A nanobody against the archaeal signal recognition particle 19 kDa protein

The surface this nanobody covers is made of two helices and the loops beside them, where arginines and lysines surround a small nonpolar patch. It belongs to an archaeal signal recognition particle 19 kDa protein, part of the machinery that directs new proteins to the membrane.

The target sequence is: MARREYNDIILWPEYFDSGISRKKGRRVSKELSVTSPSCEDIFNVCRRLSLNPELEKGRAHPSRWYDPKGRVKVMKKFSKSETIIKVAKALSSRKK

The starting nanobody, 112 residues long, is: EVQLVESGGGLVQAGGSLRLSCVASGITLSGKILAWYRQPPGNERDWVATISSSQTNPADSVKGRFTVSRDNAKNTLYLQMNSLEPEDTATYYCWDLDTGIWGQGTLVTVSS

This is the structural model for those sequences.
């Protein structure tokens, strides 16, 4: 239980937001991004992918301290880069 | 070329059962993260269930009624649907996370 924090990956809504520049925190291409994703959207996607997510509302990305949008902690089952891409693909799958 | 082809849909009475298949070609399904989605008439696509490795995760609305499984020898994903309700009427799609490819869908109609 206590060791979860050492291996967890933090996913911020800014990582996936088409309205955020890479300088301000976006971590995926605009083609893989979505408009204004909520931390709840990210949590649900992570749950569907069996990443054992934990929702942390009230947290703000360091580069956007003035706009707390929450974050999601997930168990590390893939590298952080792979996890971000898998989550982005799952977030965008509903549009078709 | 990568293809996913769903089959097994049809008309069934409420309370009945149906098994859907999704056969893959051009990719191997073993070890992949795969999902079933459904699109009710006039509505958006909804998540139904995911399988990853040997673990499965169904949506709350179908938990206990639908079971997802995979047969690696046949390169096929299955959805066993039991205790069907009219609200389960939809076109059912299989989906592969890594490629982002959808099948063309199979229609399930549940009559009361």
């Amino acid at each position: 239980m206590a060791r979860r924090e050492y291996n967890d990956i933090i996913l911020w809504p800014e990582y996936f937001d088409s309205g955020i520049s890479r300088k301000k925190g976006r971590r995926v291409s605009k083609e893989l991004s979505v408009t204004s994703p909520s931390c709840e959207d990210i949590f649900n996607v992570c749950r569907r992918l069996s990443l054992n997510p934990e929702l942390e509302k009230g947290r703000a990305h360091p580069s956007r301290w003035y706009d707390p949008k929450g974050r999601v902690k997930v168990m590390k089952k893939f590298s952080k880069s792979e996890t971000i891409i898998k989550v982005a693909k799952a977030l965008s799958s509903r549009k078709k | 070329e990568v293809q996913l082809v769903e089959s097994g849909g049809g008309l069934v009475q409420a309370g009945g059962s149906l098994r859907l298949s999704c056969v893959a070609s051009g990719i191997t399904l073993s070890g992949k993260i795969l999902a079933w989605y459904r699109q009710p008439p006039g509505n958006e696509r909804d998540w139904v269930a995911t399988i990853s490795s040997s673990q499965t995760n169904p949506a709350d609305s179908v938990k206990g009624r639908f079971t997802v499984s995979r047969d690696n020898a046949k390169n096929t994903l299955y959805l066993q649907m039991n205790s069907l309700e009219p609200e389960d009427t939809a076109t059912y799609y299989c989906w592969d996370l890594d490629t982002g490819i959808w099948g063309q869908g199979t229609l399930v109609t549940v009559s009361s």

All structures here are predicted, and the effect of each mutation is inferred from those predictions, not measured. Numbering runs sequentially along each chain, not by an antibody scheme. Every step mutates the best design so far, called the incumbent, and is judged against it. Mutations are always in the binder, mostly in its variable loops, CDR1 to CDR3.

The first step is N57T, in CDR2, where Asn57 hydrogen bonds to the backbone of the target's Arg47. Carrying N57T, the nanobody is predicted to bind about as well as the incumbent. The threonine hydrogen bonds to the target's Ser50 instead, so one polar contact seems to stand in for another. Asn57 stays.

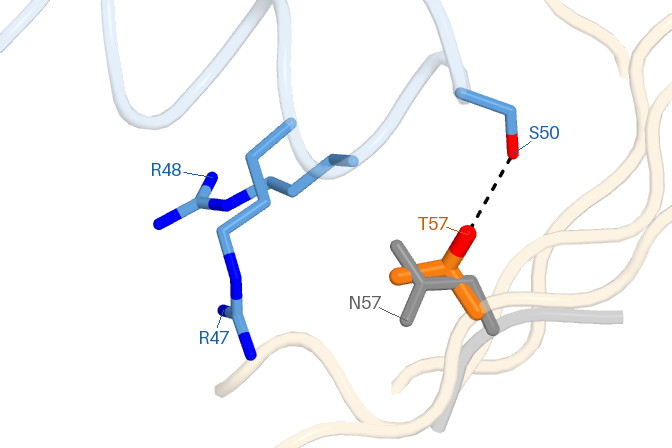
N57T near the target's Arg47, Arg48 and Ser50, with the old side chain gray, the new one orange and target residues blue. Here and below, any dashes link polar atoms that lie close in one sampled model; the text counts only contacts that most of the models share.

The next step pairs S52K in CDR2 with D98G in CDR3. Ser52 grazes the target's Ser50, while Asp98 makes a salt bridge with its Lys86 and a backbone hydrogen bond to its Lys89. With both installed, the binder is predicted to be far inferior. It has no reliable placement on the target, so new contacts cannot be read. Removing an acid and adding a base could each hurt on a positive surface, but the pair does not separate them.

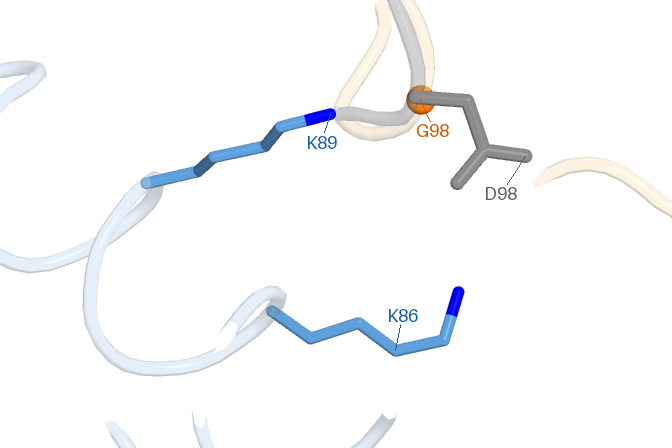
D98G, laid onto the incumbent's pose, with the target's Lys86 and Lys89.

G100S changes a CDR3 glycine that has no consistent contact with the target. The resulting complex is modelled as tighter than the incumbent's. Ser100 only brushes the target's Lys89, which hardly explains the gain; perhaps replacing a flexible glycine steadies the loop. This design becomes the incumbent.

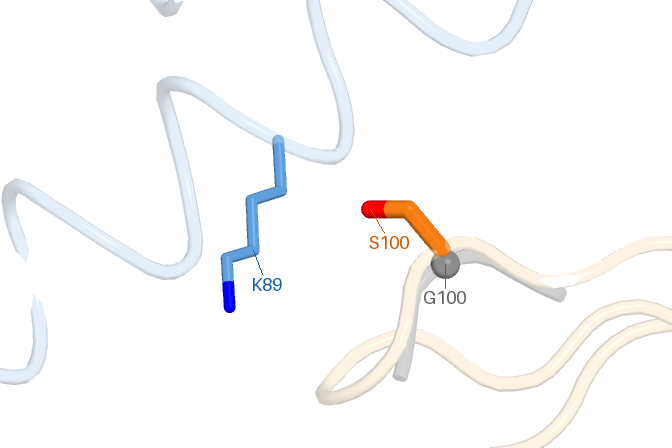
G100S beside the target's Lys89.

L97F and S100D come together in CDR3. Leu97 rests against the target's Lys86, Lys89 and Ala90, and Ser100 lies at the edge of Lys89. Carrying both, the nanobody is predicted to be a far weaker binder. Its position becomes uncertain. The ring may be too bulky or the aspartate may disturb the loop; this step alone cannot say which.

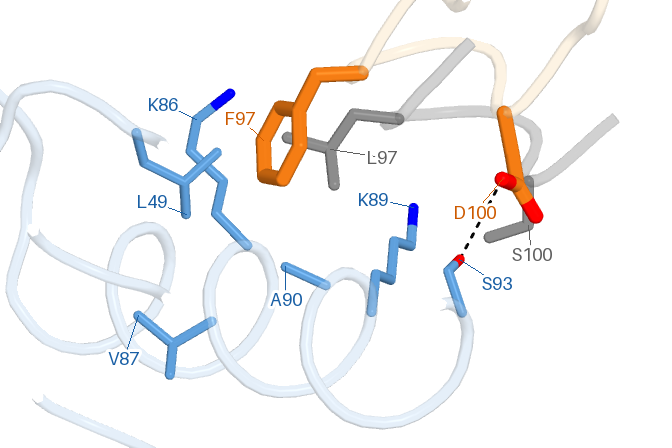
L97F and S100D, with target residues including Leu49, Lys86, Lys89, Ala90 and Ser93.

T50Y replaces a CDR2 threonine that hydrogen bonds to the backbone of the target's Arg48. With tyrosine installed, the binder is expected to prove much inferior. No dependable bound arrangement emerges. A small residue this close to the target's backbone plausibly has no room to grow into an aromatic ring, so Thr50 remains.

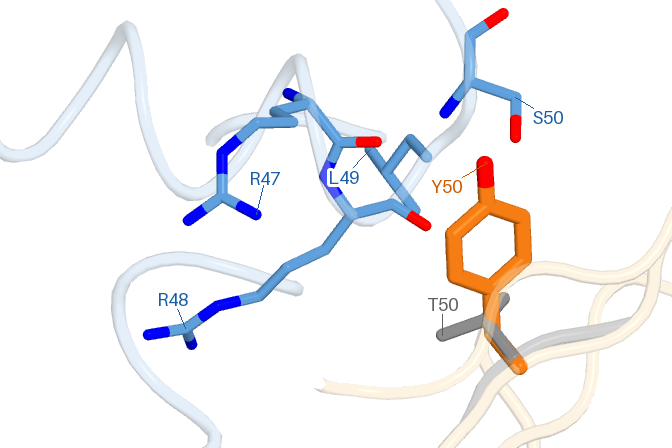
T50Y, laid onto the incumbent's pose, with the target's Arg47, Arg48, Leu49 and Ser50.

L97W and D98W alter both the leucine lying against the target's Lys86, Lys89 and Ala90 and the aspartate paired with Lys86. The complex bearing them is computed to be far looser than the incumbent's. The binder finds no clear seat. Adjacent tryptophans add considerable bulk and remove a favorable charge, and either effect could be responsible.

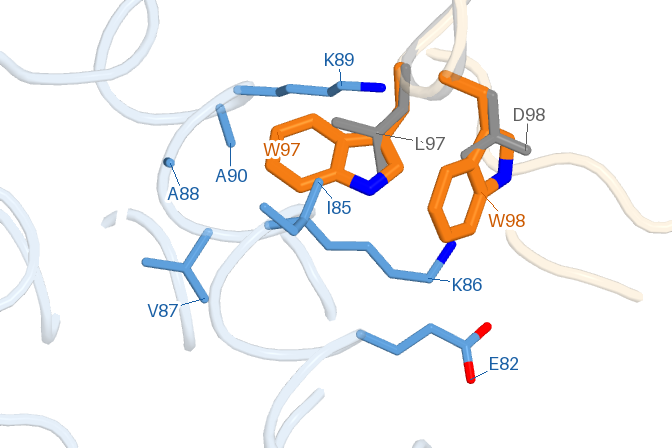
L97W and D98W, laid onto the incumbent's pose, with target residues including Lys86, Lys89 and Ala90.

L97E, on its own, puts an acid in place of the leucine that meets the target's Lys86, Lys89 and Ala90. Carrying it, the nanobody is expected to bind much more weakly. The prediction no longer settles on a placement. Nearby lysines might seem to invite glutamate, but a lysine is charged only at its tip. Leucine probably lies along their hydrocarbon stems, where a carboxylate would lose water with little compensation.

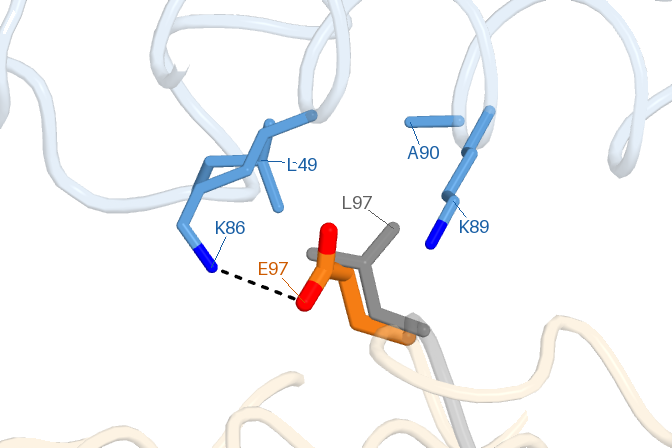
L97E among the target's Leu49, Lys86, Lys89 and Ala90.

Q55D changes a CDR2 glutamine that leans on the target's Ser50 and hydrogen bonds to its Lys77. With Q55D installed, the binder is predicted to be about equivalent. Aspartate keeps the Ser50 contact and forms a salt bridge with Lys77. If that pair is exposed to water, it may be worth little more than the hydrogen bond it replaces. Gln55 is kept.

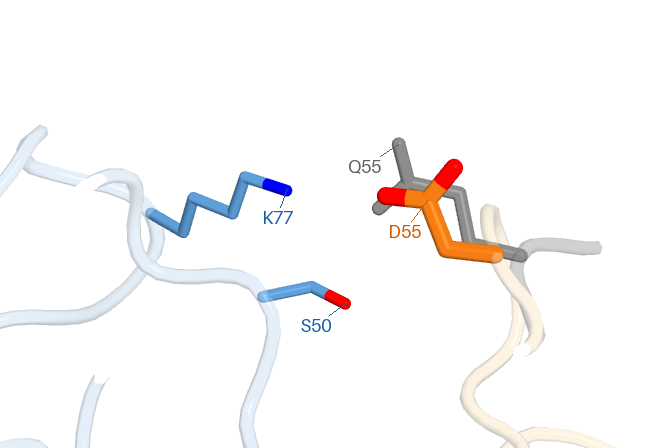
Q55D with the target's Ser50 and Lys77.

L97I swaps the leucine against the target's Lys86, Lys89 and Ala90 for its isomer. This complex is modelled as looser than the incumbent's. Isoleucine touches the target's Leu49 and Lys86 but gives up Lys89 and Ala90. It is equally large and similarly nonpolar but branches nearer the backbone, which suggests that shape matters here. Leu97 stays.

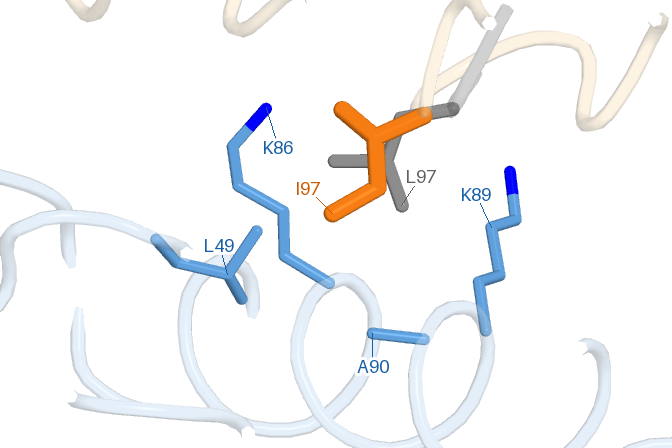
L97I among the target's Leu49, Lys86, Lys89 and Ala90.

N57W and L97Q replace the asparagine bonded to the target's Arg47 backbone and the leucine set against its Lys86, Lys89 and Ala90. Carrying the pair, the nanobody is predicted to be a far weaker binder. Where it would sit is unclear. A polar residue at 97 could hurt as glutamate seems to, but the tryptophan may also crowd CDR2.

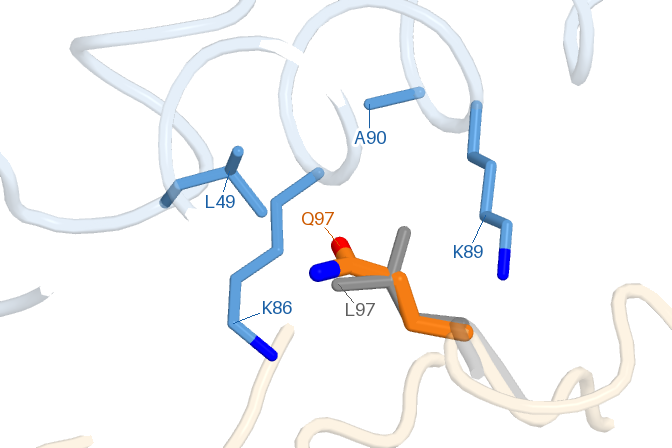
L97Q, laid onto the incumbent's pose, with the target's Leu49, Lys86, Lys89 and Ala90.

T50R is combined with L97E, changing the threonine bonded to the target's Arg48 backbone and the same CDR3 leucine. With these installed, the binder is expected to be greatly inferior. Again it cannot be placed with confidence. L97E does this alone, so we learn only that arginine at 50 does not rescue it.

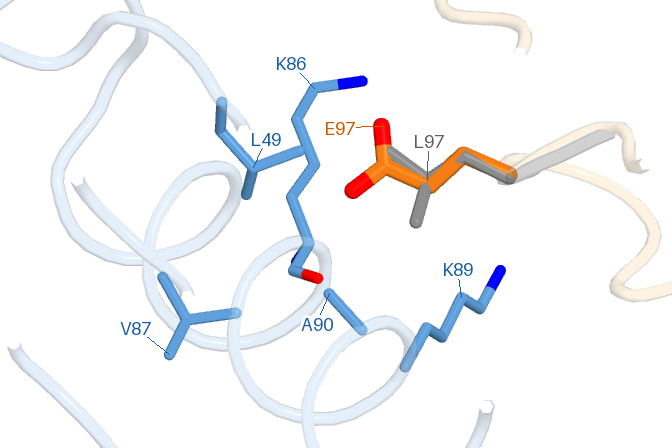
L97E, laid onto the incumbent's pose, with target residues including Leu49, Lys86, Lys89 and Ala90.

L97F now appears alone, replacing the leucine that contacts the target's Lys86, Lys89 and Ala90. The complex is predicted to be much looser than the incumbent's. No trustworthy arrangement is found. Phenylalanine is thus enough to account for the earlier result with S100D, leaving that aspartate's effect unknown. Being nonpolar seems insufficient at 97, perhaps because a broad, flat ring fits poorly against the helix.

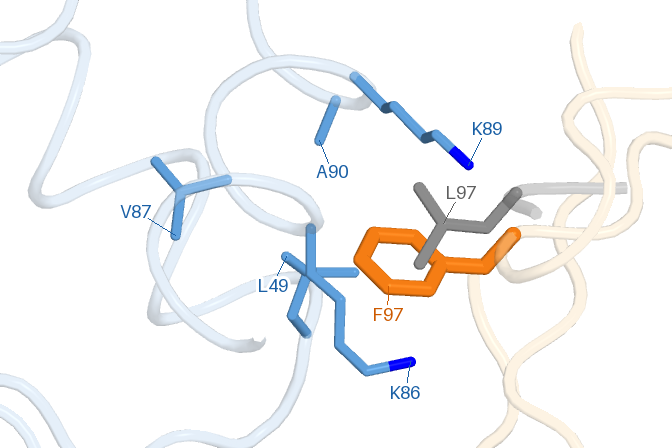
L97F with target residues including Leu49, Lys86, Lys89 and Ala90.

S52V changes a CDR2 serine that, in the incumbent, makes no lasting contact with the target. Carrying S52V, the nanobody is expected to be a stronger binder. Valine nestles against the target's Leu49 and Ser50, plausibly covering nonpolar surface that serine left unused. Its neighbors adjust: the binder's Asn57 gains hydrogen bonds to the target's Arg48 backbone and Ser50, while Thr50 loses its bond to Arg48 and Gln55 its bond to Lys77. Neither lost bond therefore looks essential. This is the new incumbent.

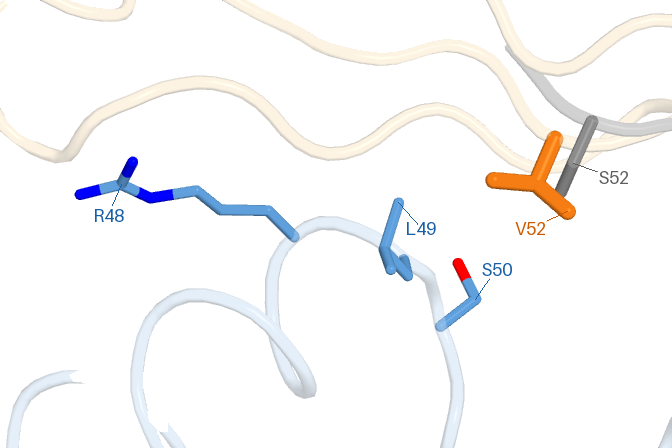
S52V with the target's Arg48, Leu49 and Ser50.

S53G and P58Y change two CDR2 residues, neither in regular contact with the target. With both installed, the binder is predicted to be superior. The new residues make no consistent contact either, but the binder's Gln55 regains its hydrogen bond to the target's Lys77, and Asn57 now lies against Arg48. Adding glycine and removing proline both free the backbone, which may let the loop settle better. Neither mutation can be credited alone, and both are carried forward.

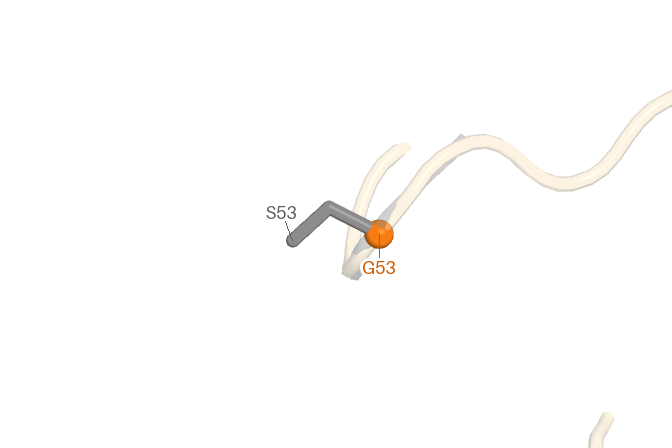
S53G, with no target residue close enough to be drawn.

S100P replaces the CDR3 serine that brushes the target's Lys89. The complex bearing proline is computed to be far looser than the incumbent's. Pro100 only skims the target's Ser93. Elsewhere, the binder's Trp95 loses Lys89 and Asn57 loses Arg48, although Ile33 gains Leu49 and Lys86 and Thr50 recovers its bond to the Arg48 backbone. Such scattered changes suggest the whole binder shifts. If serine helps by steadying CDR3, proline may fix it in an unsuitable shape. Ser100 is retained.

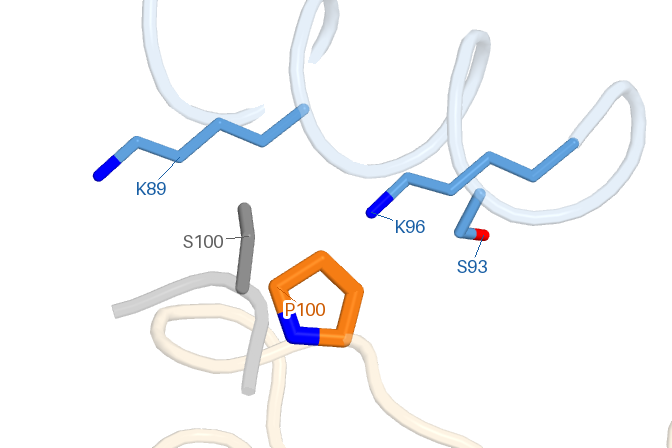
S100P with the target's Lys89, Ser93 and Lys96.

W95Y changes the CDR3 tryptophan that lies across the target's Lys89, Ala90 and Ser93. Carrying W95Y, the nanobody is predicted to bind more weakly. Tyrosine leaves Ala90 and makes only glancing contact with Lys89 and Ser93. The binder's Ile33 picks up Leu49 and Lys86, and Asn57 bonds to the Arg47 backbone, but these apparently cannot make up for a smaller ring covering less of the helix. Trp95 stays.

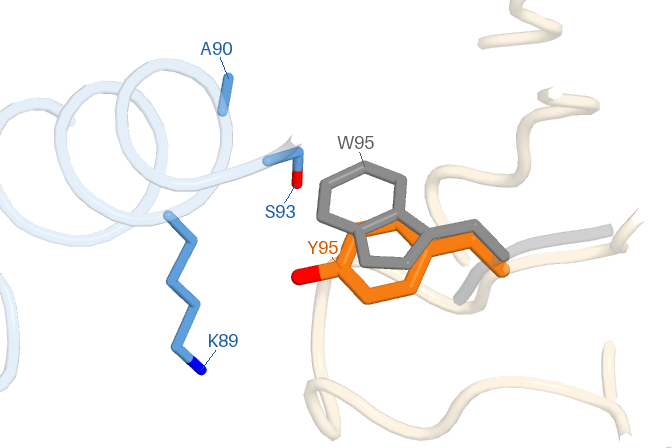
W95Y with the target's Lys89, Ala90 and Ser93.

L29I changes a CDR1 leucine with no regular target contact. With it installed, the binder is expected to be about equivalent. Isoleucine also stays clear of the target, as fits a conservative swap away from the interface, and the incumbent stands.

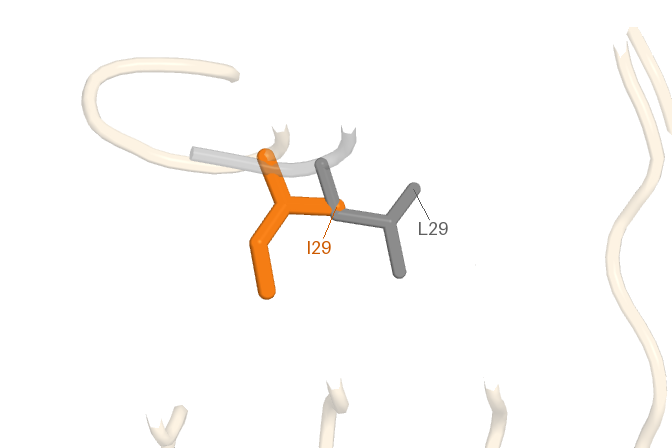
L29I, with no target residue near enough to be drawn.

The best design overall carries S52V, S53G, P58Y and G100S. It is predicted to bind far better than the starting nanobody, though its modelled interface is only moderately confident.

Its sequence is: EVQLVESGGGLVQAGGSLRLSCVASGITLSGKILAWYRQPPGNERDWVATIVGSQTNYADSVKGRFTVSRDNAKNTLYLQMNSLEPEDTATYYCWDLDTSIWGQGTLVTVSS

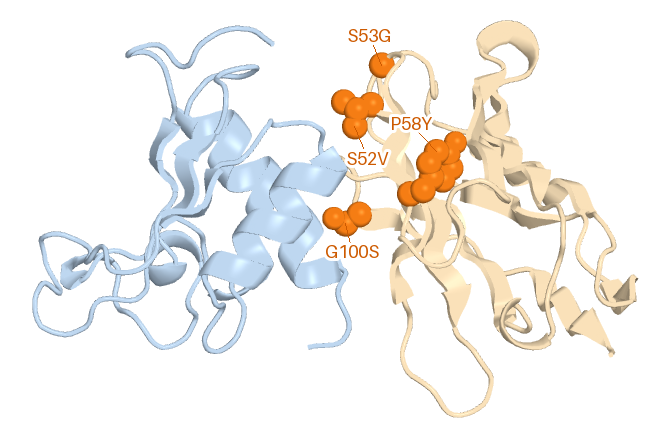
The final complex, with the target pale blue, the binder pale orange and side chains that differ from the start as orange spheres.

On the helix running from the target's Lys86 to Ser93, the predictions favor closely fitted nonpolar side chains from CDR3. The binder's Trp95 covers Lys89, Ala90 and Ser93, and its Leu97 sits among Leu49, Lys86 and Lys89. Asp98 supplies a salt bridge to Lys86, though it was never changed alone. From the framework, also untested, Tyr37 and Trp102 meet the target's Ser93, and Trp47 meets Arg48.

Around the target's Arg48, Leu49 and Ser50, the predictions favor compact CDR2 residues: threonine at 50, a nonpolar valine at 52, and hydrogen-bonding side chains at 57 and at 55, which reaches Lys77. They also favor serine at 100 and the pairing of Gly53 with Tyr58, probably for loop shape. They argue against an aromatic, an acid or even isoleucine at 97, tyrosine at 50 or 95, and proline at 100. Although this surface is positively charged, no added acid improves the predicted binding, so fit appears the better guide.